Designing a nanobody against YdgT

The target is YdgT, a transcription modulator from Klebsiella pneumoniae.

Target sequence: MTVLDYLLKFRKISSLESLEKLFDHLNYSLTDTQELVNMYRAADHRRAELVSGGKLFDVGQVPKSVWRFVQ

Starting nanobody: QVQLQESGGGLVQAGGSLKLSCTASGLVLEPLLAGWFRQIARKKREFVASIILSTGKANYLDSVKGRFIISRDDAKNTLYLQMNSLKPEDTAVYYCAALLRNSDSPISRLDFYWGQGTQVTVSS

The two are predicted to dock like this:
Amino acid sequence: MTVLDYLLKFRKISSLESLEKLFDHLNYSLTDTQELVNMYRAADHRRAELVSGGKLFDVGQVPKSVWRFVQ
Amino acid sequence: QVQLQESGGGLVQAGGSLKLSCTASGLVLEPLLAGWFRQIARKKREFVASIILSTGKANYLDSVKGRFIISRDDAKNTLYLQMNSLKPEDTAVYYCAALLRNSDSPISRLDFYWGQGTQVTVSS
């Protein structure tokens, strides 16, 4: 699955708490290195969207200033 | 700036063992994922092993599974690759890599950082 594929899955979630539960599940269950990298990038992207009031950003278009609010 | 430094490479007889080390320095954050890749002459760099730092789960290239063991020492900020039952086919430059958060990344703040490589040569 690509970064976008994981992002579309994460976009079904509207709270950080629910996102972190799905992230923890995938972090445990995935073993392939490229799948993990793609999932991690998508999860960070979705965290950025959720801390921006749910605003959707295209992949690669999250403003640099937003990353300060993502833990 | 994060720097990764590999050590432990060298010449070893087939059937022998080597242990590679990778030490991070600079302003280092804990990686999400760390691993080893290798460049066999005239081939693309290939995945060898990785470890998820949060869970301790490891993944291996099929041809090294059961012979190579990835591990870490968090206190020393060091990643290891124990290479056993070495074969001439394992001859390569071995690279350490870590996936770290980088606040300057325009896509996400996750980037791979790479070491300079260490030569492993397995003689018959």

The site spans a helical surface of the target, including F23, N27, T33, L36, V37, Y40, R41 and D44, along with nearby loops. Residues are numbered sequentially along each chain, without an antibody numbering scheme. All structures and outcomes here are computed, so the effects are plausible but untested. Each design is built from, and compared with, the best design so far.

1. What happens with S54Y in CDR2 and S103R in CDR3, where S54 hydrogen-bonds to target N27 and S103 grazes target K64? The pair is predicted to be neutral and is not kept. Y54 meets target F23, D24 and N27, and R103 reaches target Q71, but binder S50 and R109 lose contacts, perhaps cancelling the gains.

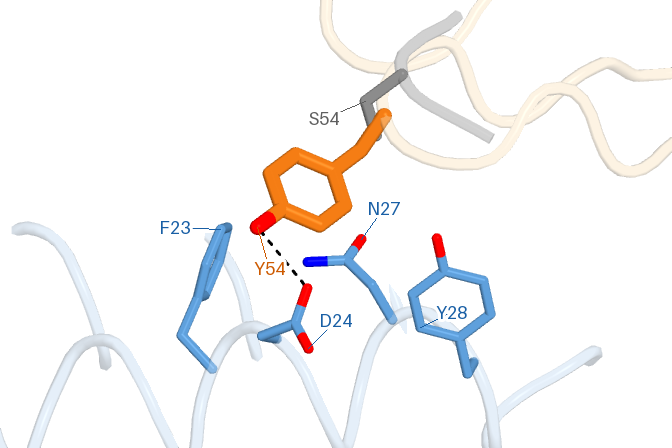
S54Y near target F23, D24 and N27, with the old side chain gray, the new one orange and target residues blue. Each close-up shows one of several predicted models, with close polar atoms joined by dashes; a bond that most other predictions lack is treated as absent in the text.

2. How does P106G fare, replacing a CDR3 proline that only brushes target G60 and V62? It is predicted to boost binding and is carried forward. G106 merely skims target W67 and R68, so contacts do not explain the gain; a more flexible loop may settle more comfortably.

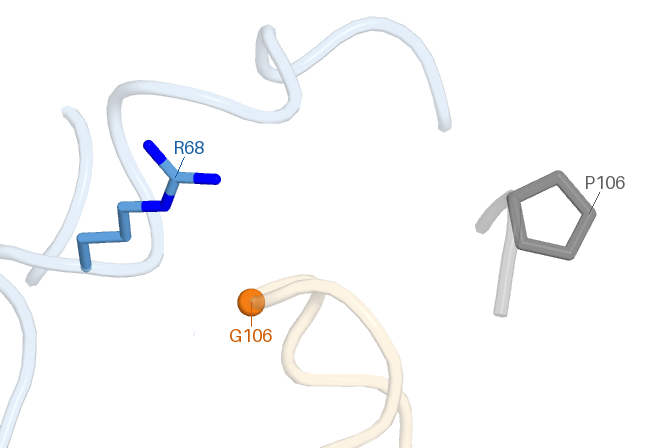
P106G near target R68, with the old binder laid onto the new pose.

3. In CDR2, N59 now lies lightly against target T31, so what does N59S do? It comes out behind in the prediction. Serine hydrogen-bonds to the backbone of T31, and the contacts leave the setback unexplained.

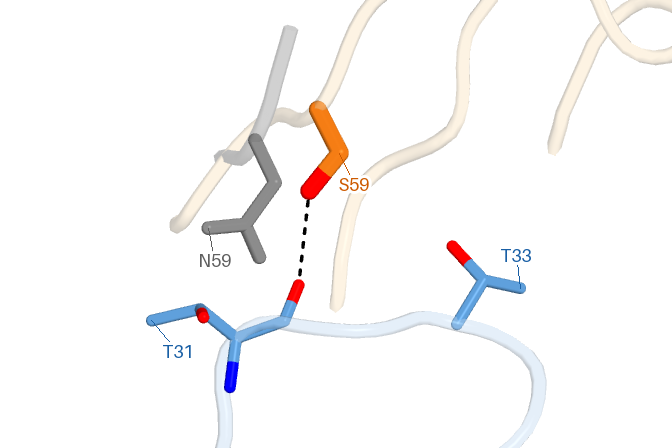
N59S beside target T31 and T33.

4. What follows from K57Q, given that this CDR2 lysine hydrogen-bonds to the backbone of target Y28? The substitution is predicted to diminish binding. Glutamine only grazes target Y28, L30 and T31, probably because it lacks the reach and charge that suit lysine to a backbone carbonyl.

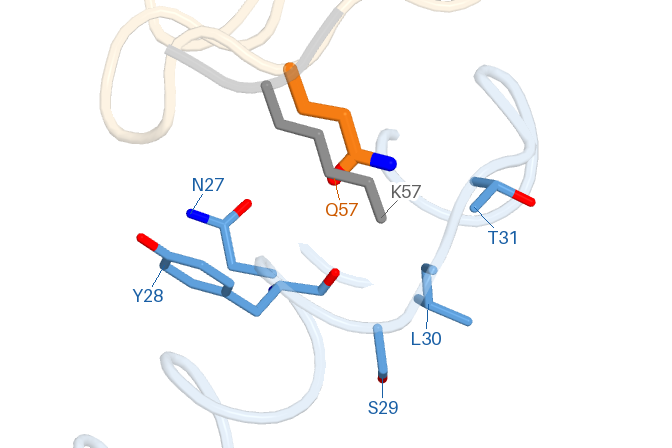
K57Q beside the target stretch from N27 to T31.

5. What about I52M, at a CDR2 position resting against target L36? It is predicted to be severely damaging, and the model cannot place the binder reliably. Isoleucine's compact, branched shape may give a fit that flexible methionine cannot.

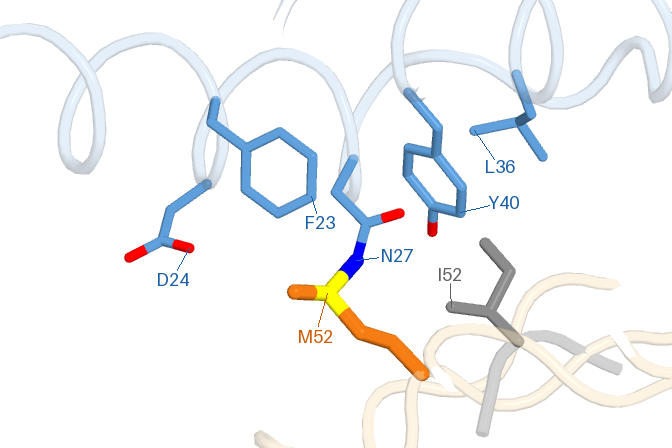
I52M with target F23, L36 and Y40.

6. How does CDR3 respond to L99F and S108W, where L99 touches target Y40 and S108 hardly reaches target D44 and W67? The pair is predicted to be advantageous, and both substitutions are kept. F99 covers target V37, Y40 and R41, while W108 lies against target V3, R41 and V59. Binder D111 also gains a salt bridge to target R41. The larger rings probably bury more surface, though neither can be credited alone.

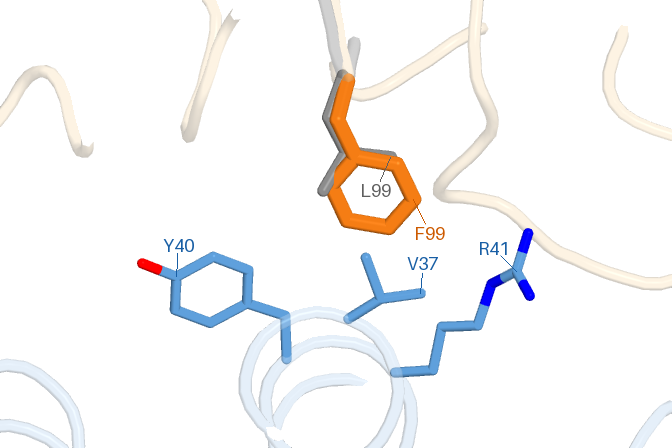
L99F against target V37, Y40 and R41.

7. With binder N59 now hydrogen-bonding to target T33 and the backbone of T31, what does N59H bring? It comes out far behind in the prediction. The binder adopts a different pose, with histidine bonding to target D24 and N27. The ring may fit poorly beside the threonines.

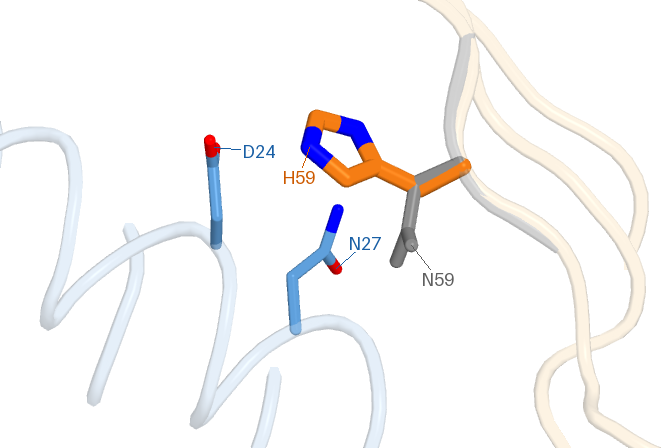
N59H near target D24 and N27, with the old binder laid onto the new pose.

8. What is the effect of F99L with I107V, when F99 covers target V37, Y40 and R41, and I107 touches target G60? The combination is predicted to be strongly deleterious. L99 retains only Y40, V107 just brushes target K64, and binder W108 leaves its patch for target W67. These smaller side chains may loosen CDR3, but their separate effects are unknown.

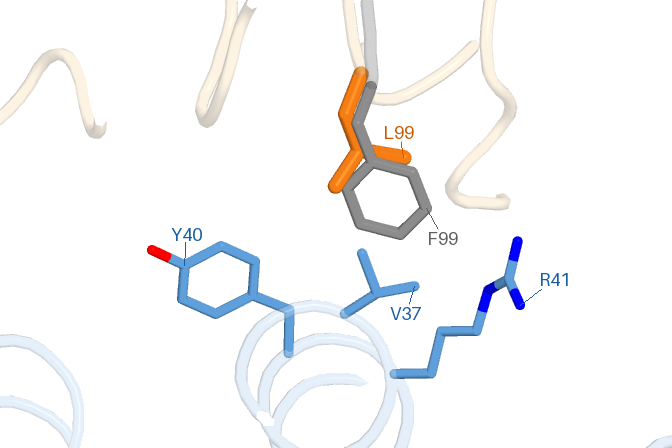
F99L beside target V37, Y40 and R41.

9. Binder L32 in CDR1 touches target Y40, while L110 in CDR3 lies against target Y40, R41 and D44, so how do L32F and L110V fare together? They are predicted to diminish binding sharply. In a different pose, F32 only grazes the target, and V110 keeps D44 and a backbone hydrogen bond to R41 but loses Y40. Weaker packing around Y40 is a plausible cause, and either substitution could be responsible.

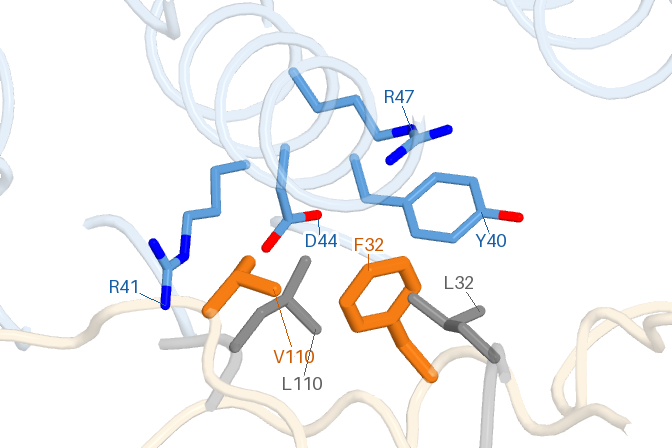
L110V and L32F near target Y40, R41, D44 and R47.

10. What do S54T and N59R do, replacing the CDR2 residues that hydrogen-bond to target N27, T31 and T33? The prediction puts this design far behind. The pose changes, leaving T54 faintly touching target Q71, while R59 meets target F23, N27 and Y28 and forms a salt bridge with D24. The new contacts apparently cannot replace the original network, though the blame cannot be divided.

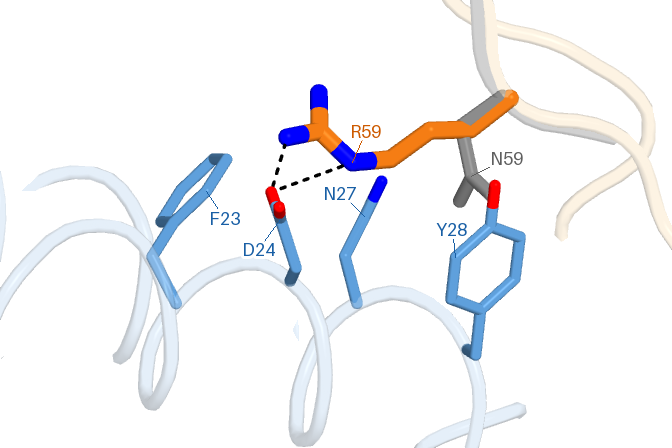
N59R near target F23, D24, N27 and Y28, with the old binder laid onto the new pose.

11. How does L32Y alter the picture, at the CDR1 leucine touching target Y40? It is predicted to be beneficial and joins the best design so far. Tyrosine keeps Y40 and adds target F23. This aromatic packing seems to outweigh the loss of the salt bridge between binder R101 and target D44.

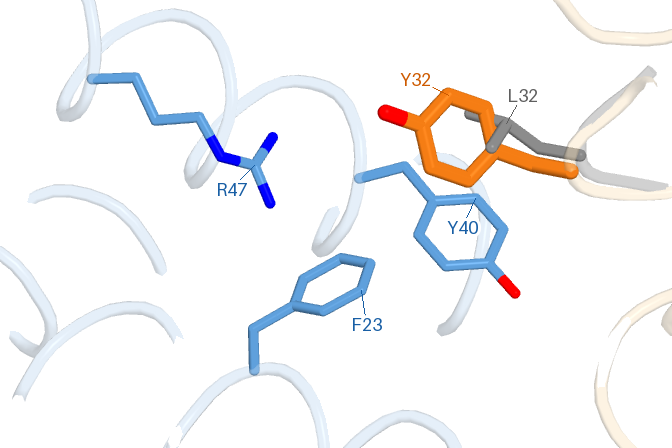
L32Y with target F23, Y40 and R47.

12. What comes of L110P, where leucine contacts target Y40, R41 and D44 and hydrogen-bonds to R41 through its backbone? It is predicted to be damaging. The pose shifts, and proline loses Y40 and the hydrogen bond. Binder Y32 gains bonds to target D44 and R47, but binder W108 leaves target V3 and V59, suggesting that leucine helps seat the loop.

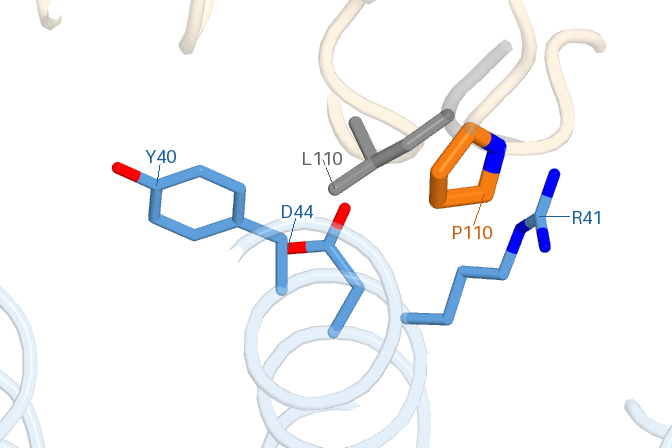
L110P beside target Y40, R41 and D44.

13. How about L33I in CDR1 with R109P in CDR3, when L33 touches target Y40, and R109 pairs with target D44 and rests against W67 and V70? Together they are predicted to be highly deleterious. In a shifted pose, I33 meets target F23 and Y40, binder Y32 loses both, and P109 keeps only W67. The missing salt bridge may matter, but neither substitution is isolated.

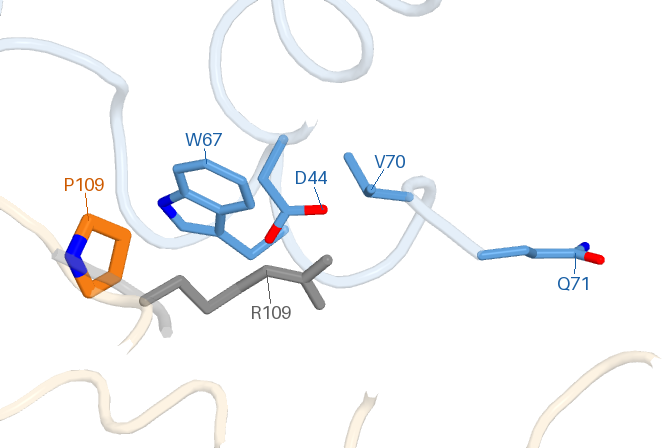
R109P with target D44, W67, V70 and Q71.

14. What does L110M do to the leucine's site against target Y40, R41 and D44? The prediction places it behind. Methionine keeps Y40, D44 and the backbone hydrogen bond but no longer packs against R41, so leucine's branched shape probably fits this spot better.

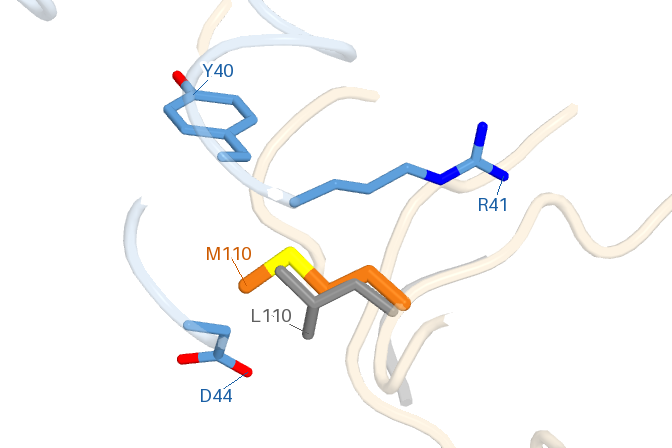
L110M beside target Y40, R41 and D44.

15. In CDR2, S50 hydrogen-bonds to target T33, so what results from S50P? It is predicted to be very damaging, and no dependable pose emerges. Proline has no hydroxyl for that bond and may also distort the strand.

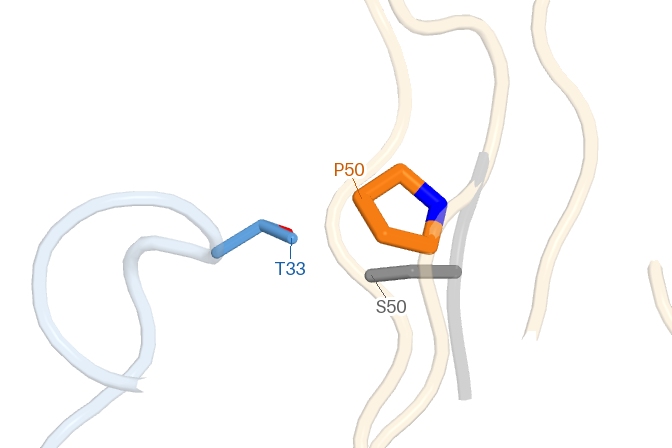
S50P near target T33, with the variant laid onto the earlier design's pose.

16. What happens with Y32W, where the binder's tyrosine lies against target F23 and Y40? It comes out far behind in the prediction. Tryptophan keeps F23 but trades Y40 for target R47, and the shifted binder loses contacts with target T33 and L36. The larger ring may be too bulky here.

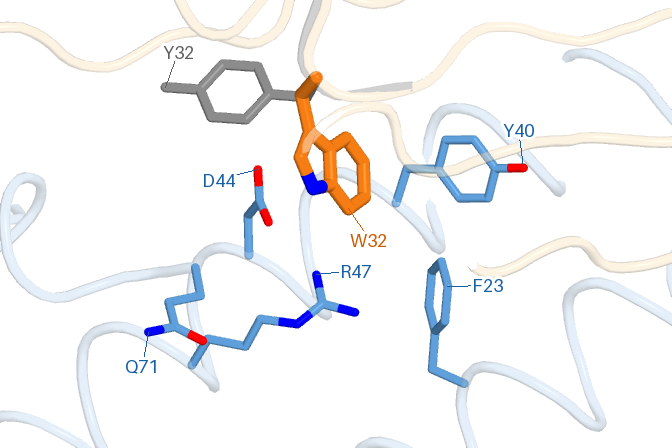
Y32W near target F23, Y40 and R47, with the old binder laid onto the new pose.

17. How does L110P fare alongside F112W, with L110 against target Y40, R41 and D44, and F112 against target V37? The pair is predicted to be tolerated, with no clear gain, and is not kept. P110 again loses Y40 but retains the backbone hydrogen bond, while W112 adds target T33. Since L110P alone fell behind, the tryptophan probably compensates, even though binder W108 loses its patch.

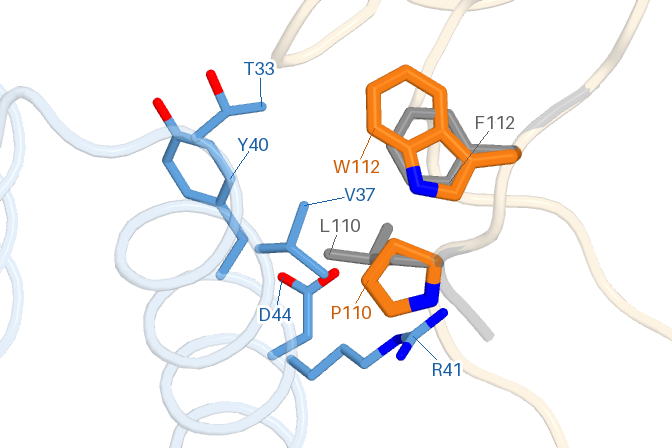
L110P and F112W along target T33, V37, Y40, R41 and D44.

18. What does S50Y make of the serine's position, hydrogen-bonded to target T33? It is predicted to diminish binding greatly. The pose shifts, Y50 turns to target F23 and D24, and binder Y32 and F47 lose their original partners. As with proline, the serine's bond is gone, and the ring probably lacks room.

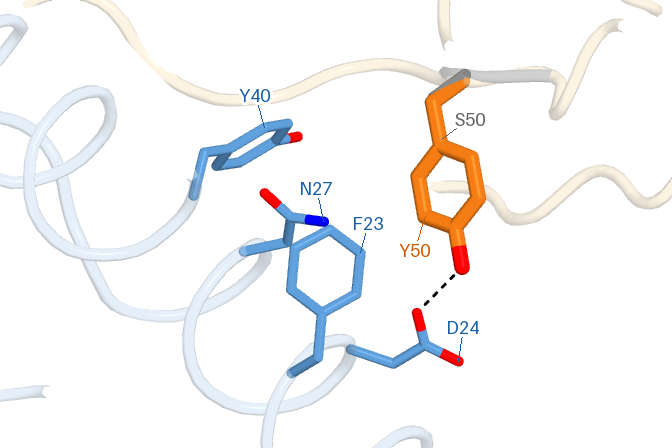
S50Y near target F23, D24 and N27, with the old binder laid onto the new pose.

19. What is the result of I52L, exchanging the isoleucine against target L36 for its isomer? It is predicted to be strongly deleterious. Leucine makes no lasting target contact, and the shift pulls binder Y32 off target F23 and Y40. Together with I52M, this suggests that the position needs isoleucine's shape as well as its hydrophobicity.

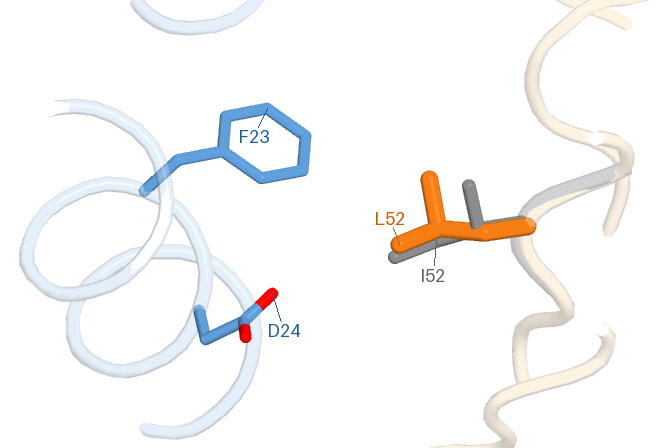
I52L near target F23 and D24, with the old binder laid onto the new pose.

The best design overall is design 11, carrying L32Y, L99F, P106G and S108W. It comes out far ahead of the start in the prediction, with a confidently modelled interface.

Final nanobody: QVQLQESGGGLVQAGGSLKLSCTASGLVLEPYLAGWFRQIARKKREFVASIILSTGKANYLDSVKGRFIISRDDAKNTLYLQMNSLKPEDTAVYYCAAFLRNSDSGIWRLDFYWGQGTQVTVSS

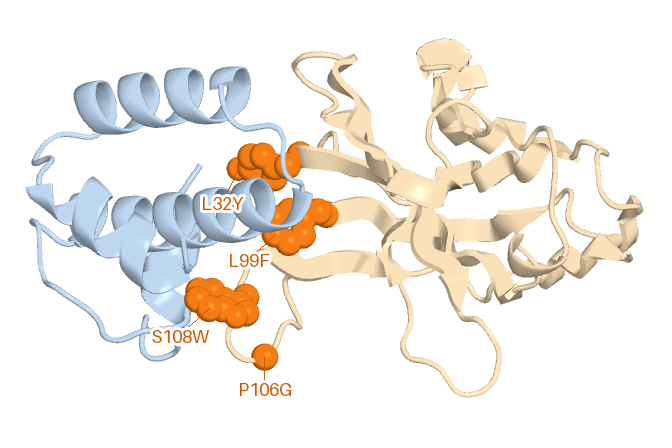
The final complex, with the target pale blue, the binder pale orange and side chains that differ from the start as orange spheres.

The predictions favor aromatic and hydrophobic cover around target Y40 and R41. Binder Y32 spans target F23 and Y40, supported by binder L33, while F99 and L110 meet both Y40 and R41. Binder W108 extends toward target V3 and V59, and F112 covers target V37. Glycine is preferred to proline at binder position 106. Salt bridges from binder R109 to target D44 and from binder D111 to target R41 accompany this packing.

In CDR2, the predictions favor keeping isoleucine at 52 against target L36, serine at 50 and asparagine at 59 for hydrogen bonds to target T33, and lysine at 57 for the backbone of target Y28. They argue against bulky residues at binder positions 50 and 59, tryptophan at 32, and proline at 50 or on its own at 110. Even similar hydrophobic replacements at 52 and 110 are disfavored, as are new contacts gained by moving the binder out of its pose.